# Nanobody design review: ribosomal protein bL21

The target is bL21, a protein of the bacterial large ribosomal subunit.

Target sequence: MYAIVDVGGKQYKVEEEQIIYVEKVKSVEAGDEITLDKVLFLKTDENSKVGTPYVDGAKVVAEVVEHGKDRKVQIVKFEGRKNYRRKKGHRQPYTALKVKEIQG

The site is mostly strand surface, formed by target residues D32 to L36, K59, V61 and K100 to Q103, with loop residues such as E16, V25, S27, V28, D37, G57 and G104 around it. It mixes acidic and basic side chains with hydrophobic ones.

Starting nanobody: QVQLVESGGGSVQAGGSLRLSCAASGSISNIFSMGWYRQAPGKQRELVAAIYSNGGTRYADFVKGRFTISRDNAKNTVYLQMNSLKPEDTAVYYCKARKRDPYRPYLLSSYWGQGTQVTVSS

Folding the sequences together gives this model.
């Protein structure tokens, strides 16, 4: 059983007991329980449900594990060209969520 | 804000039945789910059954059709009908409610009852 959820405009495949890393969810702290109500797709043992745009009544319950940031990437420099392309480290704020329940 | 009062626990022989009740009172708007958890001595608290605001239900695998969760919305009460009880079902049974935050509905708060003892003898 799995679901596809929209969190902050991005889509994630989720299964129970999985930890997923999403863009930072404002105003929650480690230990909080939250719902992810924007369920786009739900696969059960018996069938699939496709949202229009969301699967009615489907909910995901998750626990906030932590907030953090991704590692910086190395700087890439192209000598002899006017266009510097820097793969500048952008520390993406994230929230780690443990998926506790998929209801649908 | 939410008060939960369990009742219906007790002692029963294997194969017997019990019905647990959990009455909710206080600030009971925006309830997301109500359910039953159990904890045997030396074990972690584990889900038994839950009922969600949309009427959907969830059962732990060990229930295997023996228990039924139901709700009476007029009485704000959730029931757990427990049939074909086994000694392994001996535990303290706790009622849990999850309530959505009124300003941030994605955020859940949990409330627990004090628990009711269920003892199943061989």
């Amino acid at each position: 059983m799995y679901a596809i959820v929209d969190v902050g405009g991005k889509q994630y495949k989720v299964e129970e007991e999985q930890i997923i890393y999403v863009e930072k969810v404002k105003s929650v702290e480690a230990g909080d329980e939250i719902t992810l109500d924007k369920v786009l797709f739900l696969k059960t043992d018996e069938n699939s449900k496709v949202g229009t745009p969301y699967v009615d009544g489907a909910k995901v319950v998750a626990e906030v594990v932590e907030h953090g940031k991704d590692r910086k990437v190395q700087i890439v420099k192209f000598e002899g060209r006017k266009n510097y392309r820097r793969k500048k480290g952008h520390r993406q704020p994230y929230t780690a969520l443990k998926v506790k329940e998929i209801q649908g | 804000q939410v008060q939960l009062v369990e009742s219906g626990g007790g002692s029963v022989q294997a194969g017997g039945s019990l019905r647990l009740s959990c009455a909710a009172s206080g600030s009971i708007s925006n309830i997301f789910s109500m359910g039953w958890y159990r904890q045997a001595p030396g074990k972690q608290r584990e889900l038994v059954a839950a009922i969600y605001s949309n009427g959907g239900t969830r059962y732990a695998d060990f229930v295997k059709g023996r228990f039924t969760i139901s709700r009476d919305n007029a009485k704000n009460t959730v029931y757990l009908q427990m049939n074909s009880l086994k000694p392994e079902d001996t535990a303290v049974y706790y009622c849990k409610a999850r309530k959505r935050d009124p300003y941030r509905p994605y955020l859940l708060s949990s409330y627990w009852g004090q628990g009711t003892q269920v003892t199943v003898s061989s």

Numbering is sequential along each chain and follows no antibody scheme. All structures and effects on binding described here come from computation, not experiment. Each variant is built on, and compared with, the best design so far.

## 1. Y52Q

In CDR2, the binder's Y52 hydrogen-bonds to target E101 and lies against Q103. With glutamine there, predicted binding is about the same, and the starting design stays. Q52 touches target K59 and Q103 and bonds to the G57 backbone, which binder N54 releases. This exchange of polar contacts may roughly balance.

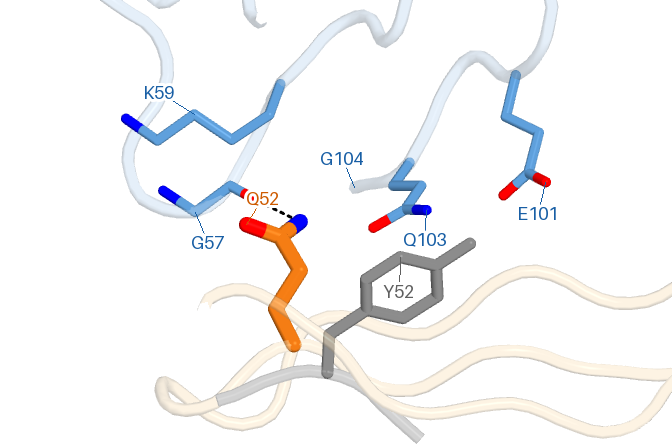
Y52Q beside target G57, K59, E101 and Q103, with the old side chain gray, the new one orange and target residues blue. Only one of the repeated predictions is pictured each time, with dashes for its possible hydrogen bonds; some don't hold up in repeat predictions, and the text doesn't count them.

## 2. Y52W+R100K+P105Q

Alongside the change at Y52 come two in CDR3. Binder R100 hydrogen-bonds to target T35 and forms a salt bridge with D37, close to the like-charged K59, while binder P105 only grazes T35. The variant is a poorer predicted binder and is dropped. W52 bonds to target Q103 instead of E101, binder K100 keeps the salt bridge but merely rests on T35, and Q105 makes little contact. The lost hydrogen bonds may matter, but no single change can be blamed.

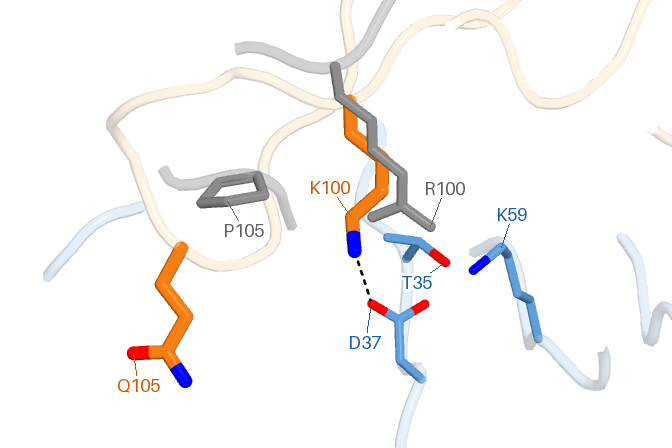
R100K and P105Q with target T35, D37 and K59.

## 3. F32N

The binder's F32, in CDR1, lies across target T35, K59 and V61. The modelled interface improves with asparagine, and F32N is carried forward. N32 hydrogen-bonds to target Q103, while binder R98 now covers V61 and sits clear of the target's K100. A small amide probably suits this partly polar patch better than a ring, especially as a neighbor can take over some of the packing.

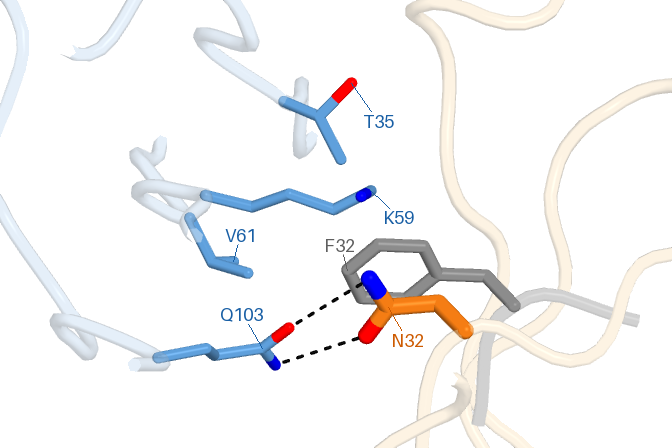
F32N with target T35, K59, V61 and Q103.

## 4. L107F

In CDR3, binder L107 rests against target D32. The phenylalanine variant is predicted to bind more weakly and is not kept. F107 reaches target V28 and I34 as well, but binder Y106 loses V28 and binder R104 loses its hydrogen bond to the S27 backbone. The ring seems to gain its contacts by displacing the rest of the loop.

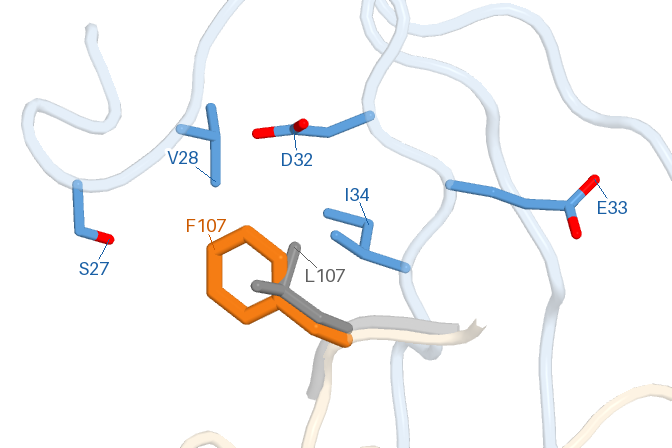
L107F with target S27, V28, D32 and I34.

## 5. Y52W

Binder Y52, which here packs against target E101 and Q103 and hydrogen-bonds to E101, becomes tryptophan with no accompanying change. The modelled interface deteriorates sharply, so tyrosine stays. The nanobody adopts a different pose, with W52 touching and hydrogen-bonding to target G31 and D32. In this sequence context, the larger ring apparently does not support the original arrangement.

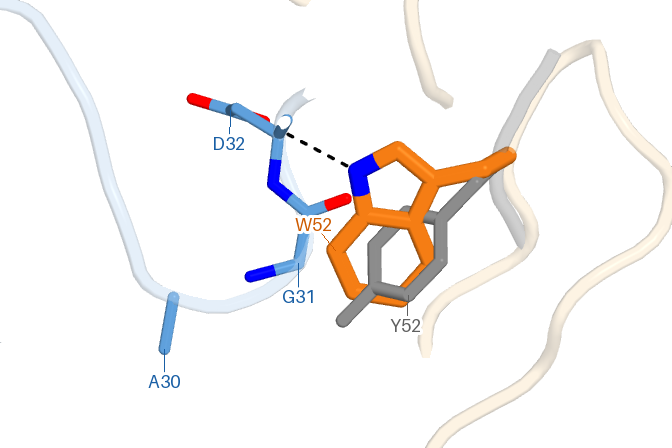
Y52W near target A30, G31 and D32, with the old binder superimposed on the variant's pose.

## 6. N54Y

The binder's N54, in CDR2, sits against target G57 and hydrogen-bonds to its backbone. Tyrosine is predicted to be very damaging and is rejected. No reliable pose emerges, so there are no new contacts to read. A bulky ring plausibly cannot reproduce the close approach of a short amide to the backbone.

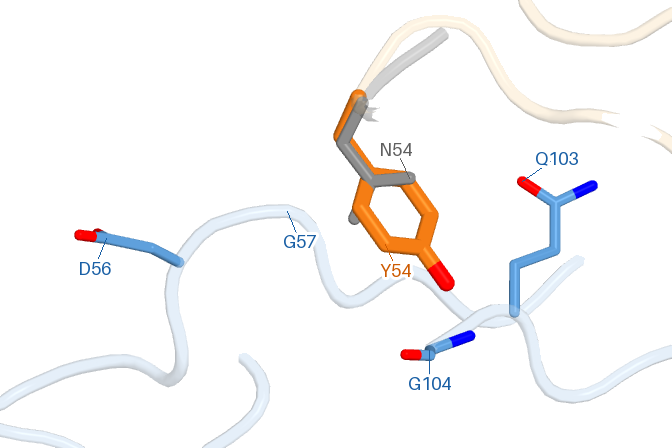
N54Y overlaid on the earlier design's pose, near target D56, G57, Q103 and G104.

## 7. R104N

Binder R104, in CDR3, hydrogen-bonds to the backbone of target S27. Asparagine gives a better predicted binder, and R104N joins F32N in the best design so far. N104 keeps the S27 bond, and binder Y106 shifts from target V28 onto V25 and I34, although binder Y52 loses its bond to E101. The backbone contact evidently needs no positive charge, and the shorter residue may let Y106 settle into the hydrophobic patch.

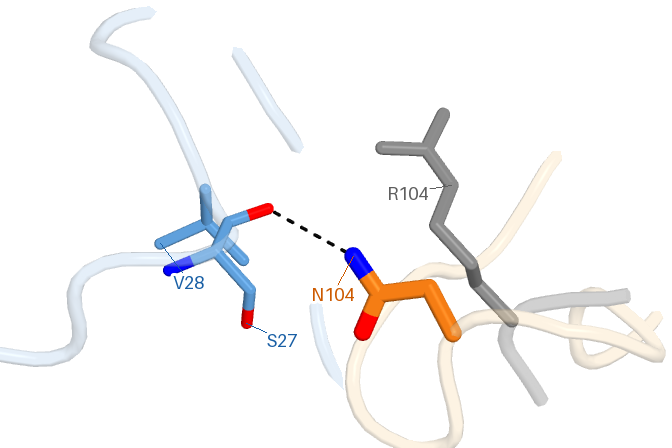
R104N with target S27 and V28.

## 8. Y52W+K99R+R100K

At this point binder Y52 lies against target E101 and Q103, binder K99 has no lasting target contact, and binder R100 pairs with target D37 near K59. The variant is predicted to bind more tightly, and all three changes are carried forward.

W52 extends its packing to target G104, whose backbone also gains a hydrogen bond from binder N54. R99 stays out of contact. The binder's K100 rests on T35, giving up both the D37 salt bridge and the unfavorable closeness to K59. Broader CDR2 contact may help, but the credit cannot be divided. Since Y52W alone fared badly in variant 5, its effect appears to depend on the surrounding sequence.

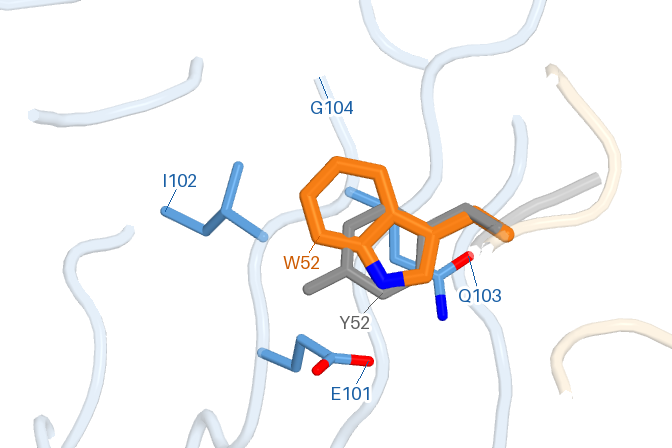
Y52W with target E101, I102, Q103 and G104.

## 9. L108Y

Binder L108, in CDR3, pairs backbone to backbone with target E33, and it packs among E33, I34, T35 and V61. Tyrosine makes a far poorer predicted binder, so leucine remains. The model cannot place the variant with confidence. The likely reason is that this space fits a compact aliphatic side chain, and a longer ring would disturb the backbone pairing.

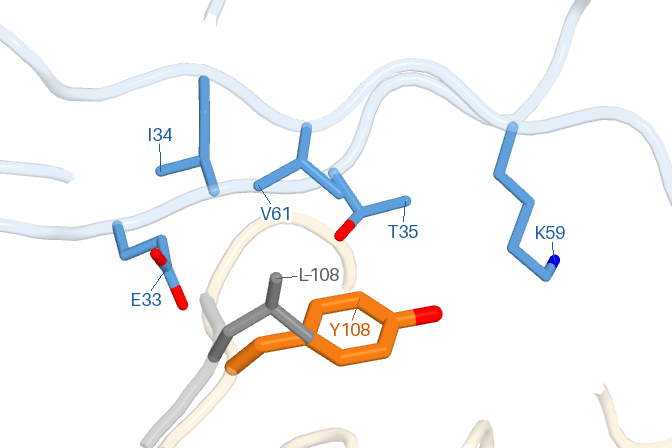
L108Y with target E33, I34, T35 and V61.

## 10. W52L+N54F+P105K

Binder W52 covers target E101, Q103 and G104, binder N54 bonds to the G57 and G104 backbones, and binder P105 brushes T35. Replacing them together is predicted to be severely damaging, and none of the changes is kept. There is no dependable pose. N54F is a reasonable suspect, given the result with tyrosine there, but its effect is not isolated.

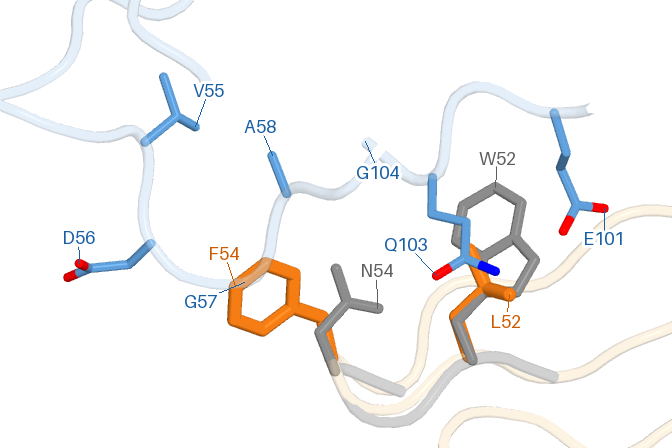
N54F and W52L overlaid on the earlier design's pose, near target G57, E101, Q103 and G104.

## 11. R98F+P105A+Y106F

These changes all fall in CDR3. Binder R98 forms salt bridges with target E33 and E101 and lies on V61, near the target's K100. Binder Y106 packs against target V25, I34 and L36 and pairs with the T35 backbone, while P105 is peripheral. The modelled interface deteriorates greatly, and the variant is discarded. Its pose is uncertain. Removing the charge of R98 is a plausible cause, though losing the proline or the tyrosine hydroxyl could contribute.

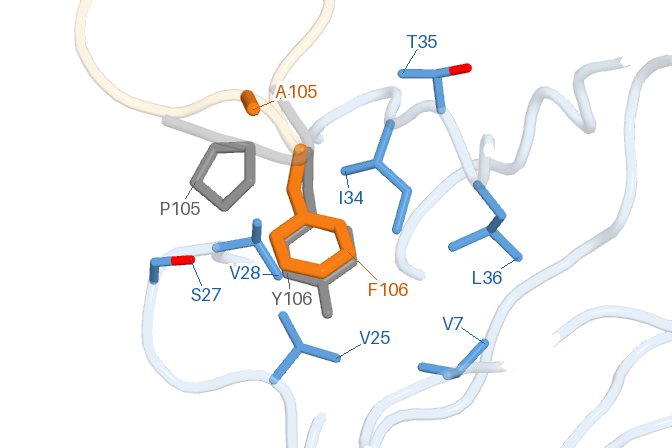
Y106F and P105A with target V25, I34, T35 and L36.

## 12. R58M

The binder's R58, in CDR2, forms a salt bridge with target E16. With methionine, the nanobody is predicted to bind much more weakly, so arginine stays. M58 finds no stable partner, and binder W52 and N54 both lose target G104. Binder K100 gains a salt bridge to D37, which does not compensate. The charge pair with E16 probably helps hold CDR2 in place.

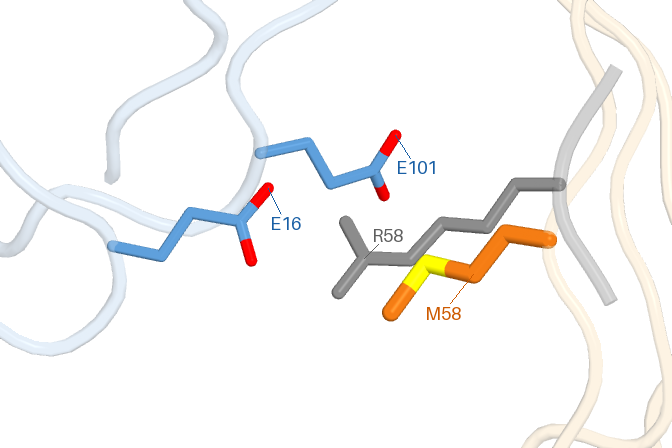
R58M with target E16 and E101.

## 13. S33N

Binder S33, in CDR1, makes only glancing contact with target Q103. Asparagine yields a poorer predicted binder and is set aside. N33 just reaches target E101 and Q103, binder N54 loses its bond to G104, and binder K100 pairs with D37. The extra bulk may nudge CDR2 without earning a useful contact of its own.

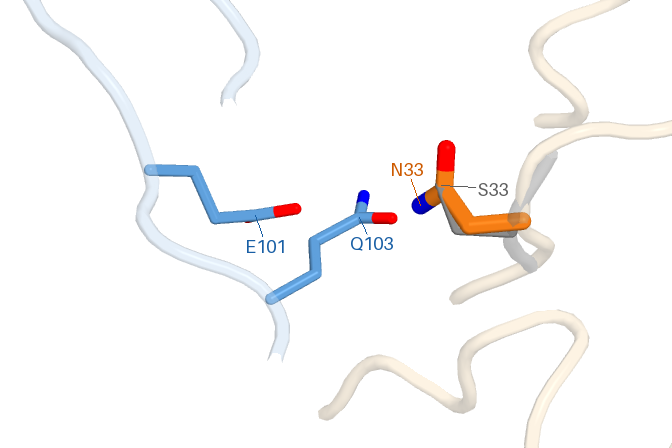
S33N with target E101 and Q103.

## 14. R58K

Binder R58, the partner of target E16, becomes lysine. This is predicted to be tolerated, with no clear gain, so the best design so far keeps arginine. K58 preserves the salt bridge and also touches target E101. Set beside R58M, this suggests that positive charge matters here more than the particular shape of arginine.

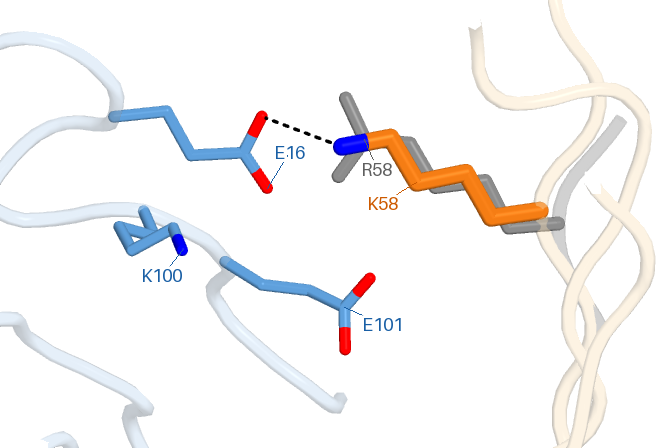
R58K with target E16, K100 and E101.

## 15. S53K

In CDR2, binder S53 lightly touches target K59. Lysine leaves the modelled interface about as good as before and is not adopted. K53 makes no persistent target contact, while binder K100 picks up D37. The flexible new side chain can presumably avoid the like charge on target K59.

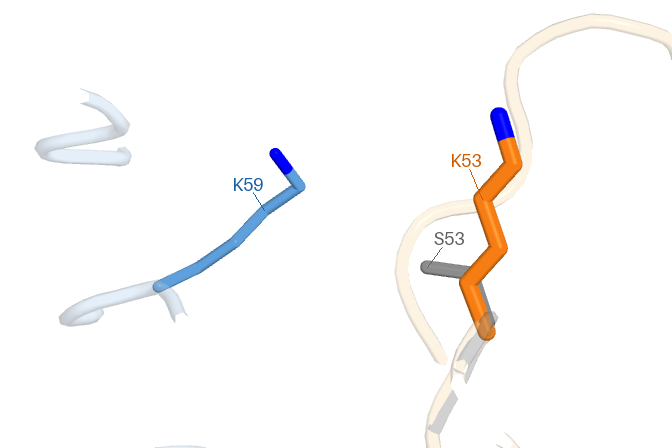
S53K with target K59.

## 16. N54D

Binder N54, which bonds to the backbones of target G57 and G104, becomes aspartate, similar in shape but negatively charged. The variant is a much poorer predicted binder and is dropped. D54 still lies against G57 but makes no backbone hydrogen bonds, and a salt bridge from binder K100 to target D37 does not rescue it. Aspartate cannot donate to backbone oxygens as an amide can, and the nearby target D56 may repel it. Small size alone is apparently not enough.

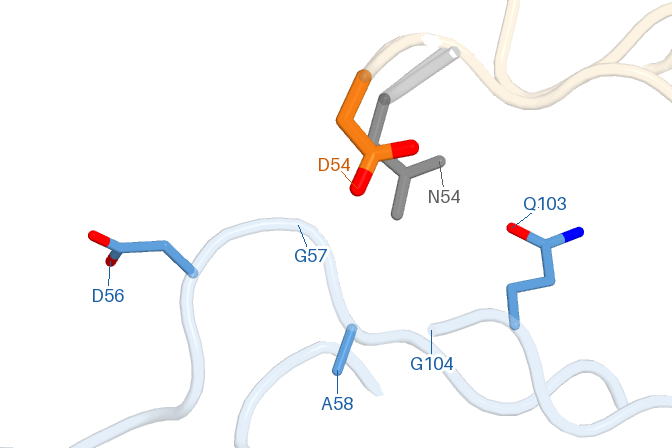
N54D with target D56, G57, Q103 and G104.

## 17. S33R

Binder S33, at the fringe of target Q103, now becomes arginine. The change is predicted to be strongly damaging, so serine stays. R33 forms a salt bridge with target E101, binder W52 bonds to Q103, and binder K100 pairs with D37. However, binder N32 loses its bond to Q103, N54 its bond to G57, and W52 its contact with G104. As with S33N, a larger residue seems to unsettle its neighbors, at a cost the new contacts do not repay.

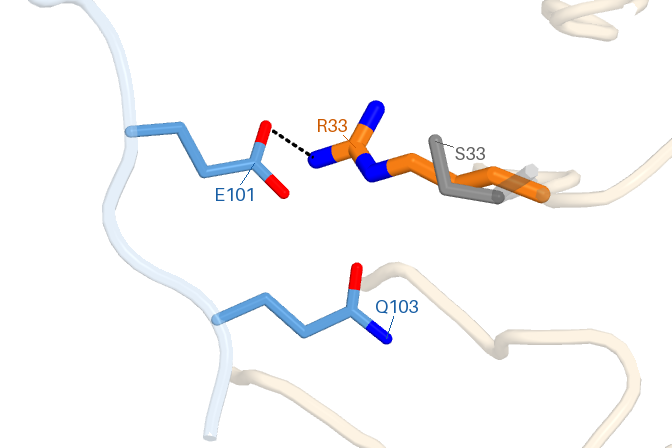
S33R with target E101 and Q103.

## 18. L107I

Binder L107, against target D32, is exchanged for its branched isomer. Predicted binding is essentially unchanged, and leucine is retained. I107 touches target D32 and V28. Binder Y106 also reaches V28 and binder K100 pairs with D37, while binder R98 leaves V61. Unlike phenylalanine, isoleucine appears compact enough to share this space with the rest of CDR3.

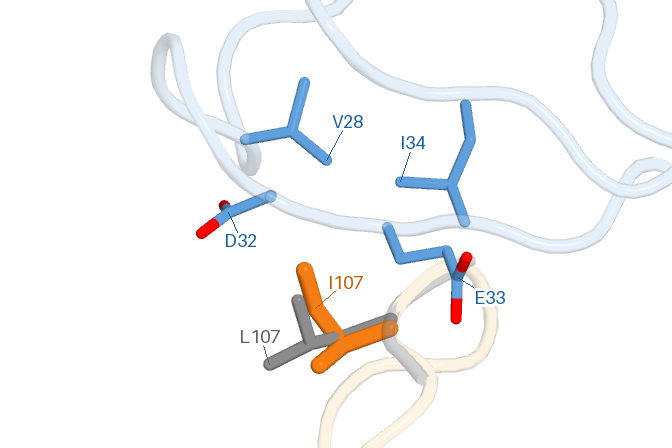
L107I with target V28, D32 and I34.

## 19. R58Y

Tyrosine replaces binder R58, which pairs with target E16. The variant is predicted to bind far more weakly and is rejected. No trustworthy pose is found. The result fits the other changes at this position: lysine can keep the salt bridge, whereas neutral methionine and tyrosine cannot.

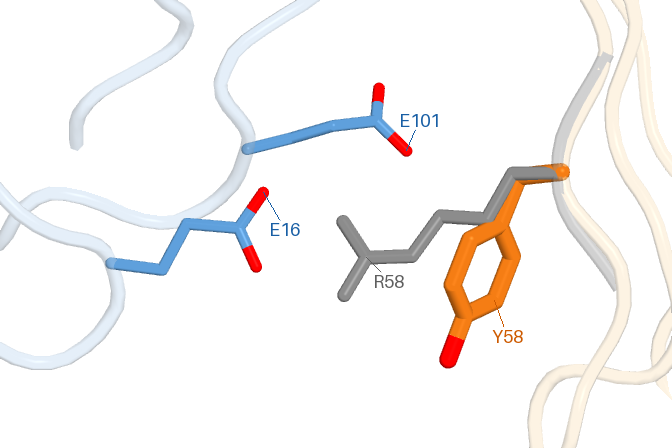
R58Y overlaid on the earlier design's pose, near target E16 and E101.

## The resulting design

The best design overall is variant 8, which carries F32N+Y52W+K99R+R100K+R104N. It is a far better predicted binder than the starting nanobody, and its interface is modelled with confidence.

Final sequence: QVQLVESGGGSVQAGGSLRLSCAASGSISNINSMGWYRQAPGKQRELVAAIWSNGGTRYADFVKGRFTISRDNAKNTVYLQMNSLKPEDTAVYYCKARRKDPYNPYLLSSYWGQGTQVTVSS

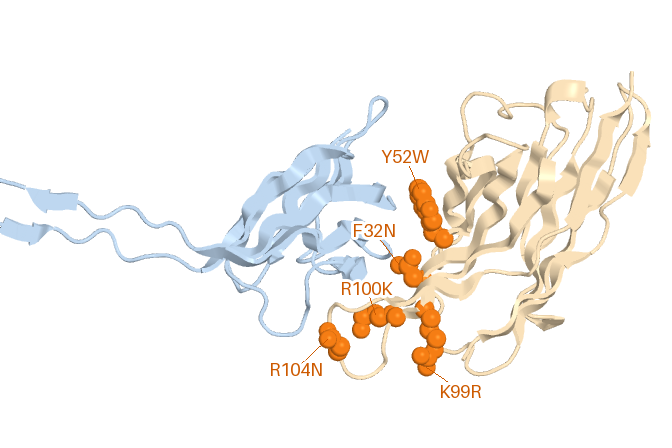
The whole final complex, with the target pale blue, the binder pale orange and the side chains that differ from the start shown as orange spheres.

## What this target wants

The predictions favor a CDR3 that runs along the target strand, with binder Y106 and L108 pairing with the backbones of T35 and E33. Y106 covers target V25, I34 and L36, while L108 packs against I34 and V61. Leucine at binder 108 and leucine or isoleucine at 107 are preferred over the aromatic rings tried there.

Positive charge is favored where it meets particular acids: arginine or lysine at binder 58 for target E16, and probably R98 for E33 and E101, though R98 is never changed alone. A salt bridge is not a gain in itself, since the one from binder K100 to target D37 appears in poorer and unchanged variants and is absent from the best.

Asparagine is favored at binder 32, 54 and 104, where it hydrogen-bonds to target Q103, the G57 and G104 backbones, and the S27 backbone respectively. Tryptophan at binder 52 covers target E101, Q103 and G104, but is supported only in the final sequence context. The predictions argue against a ring or an acid at binder 54, a neutral residue at 58, and side chains larger than serine at 33.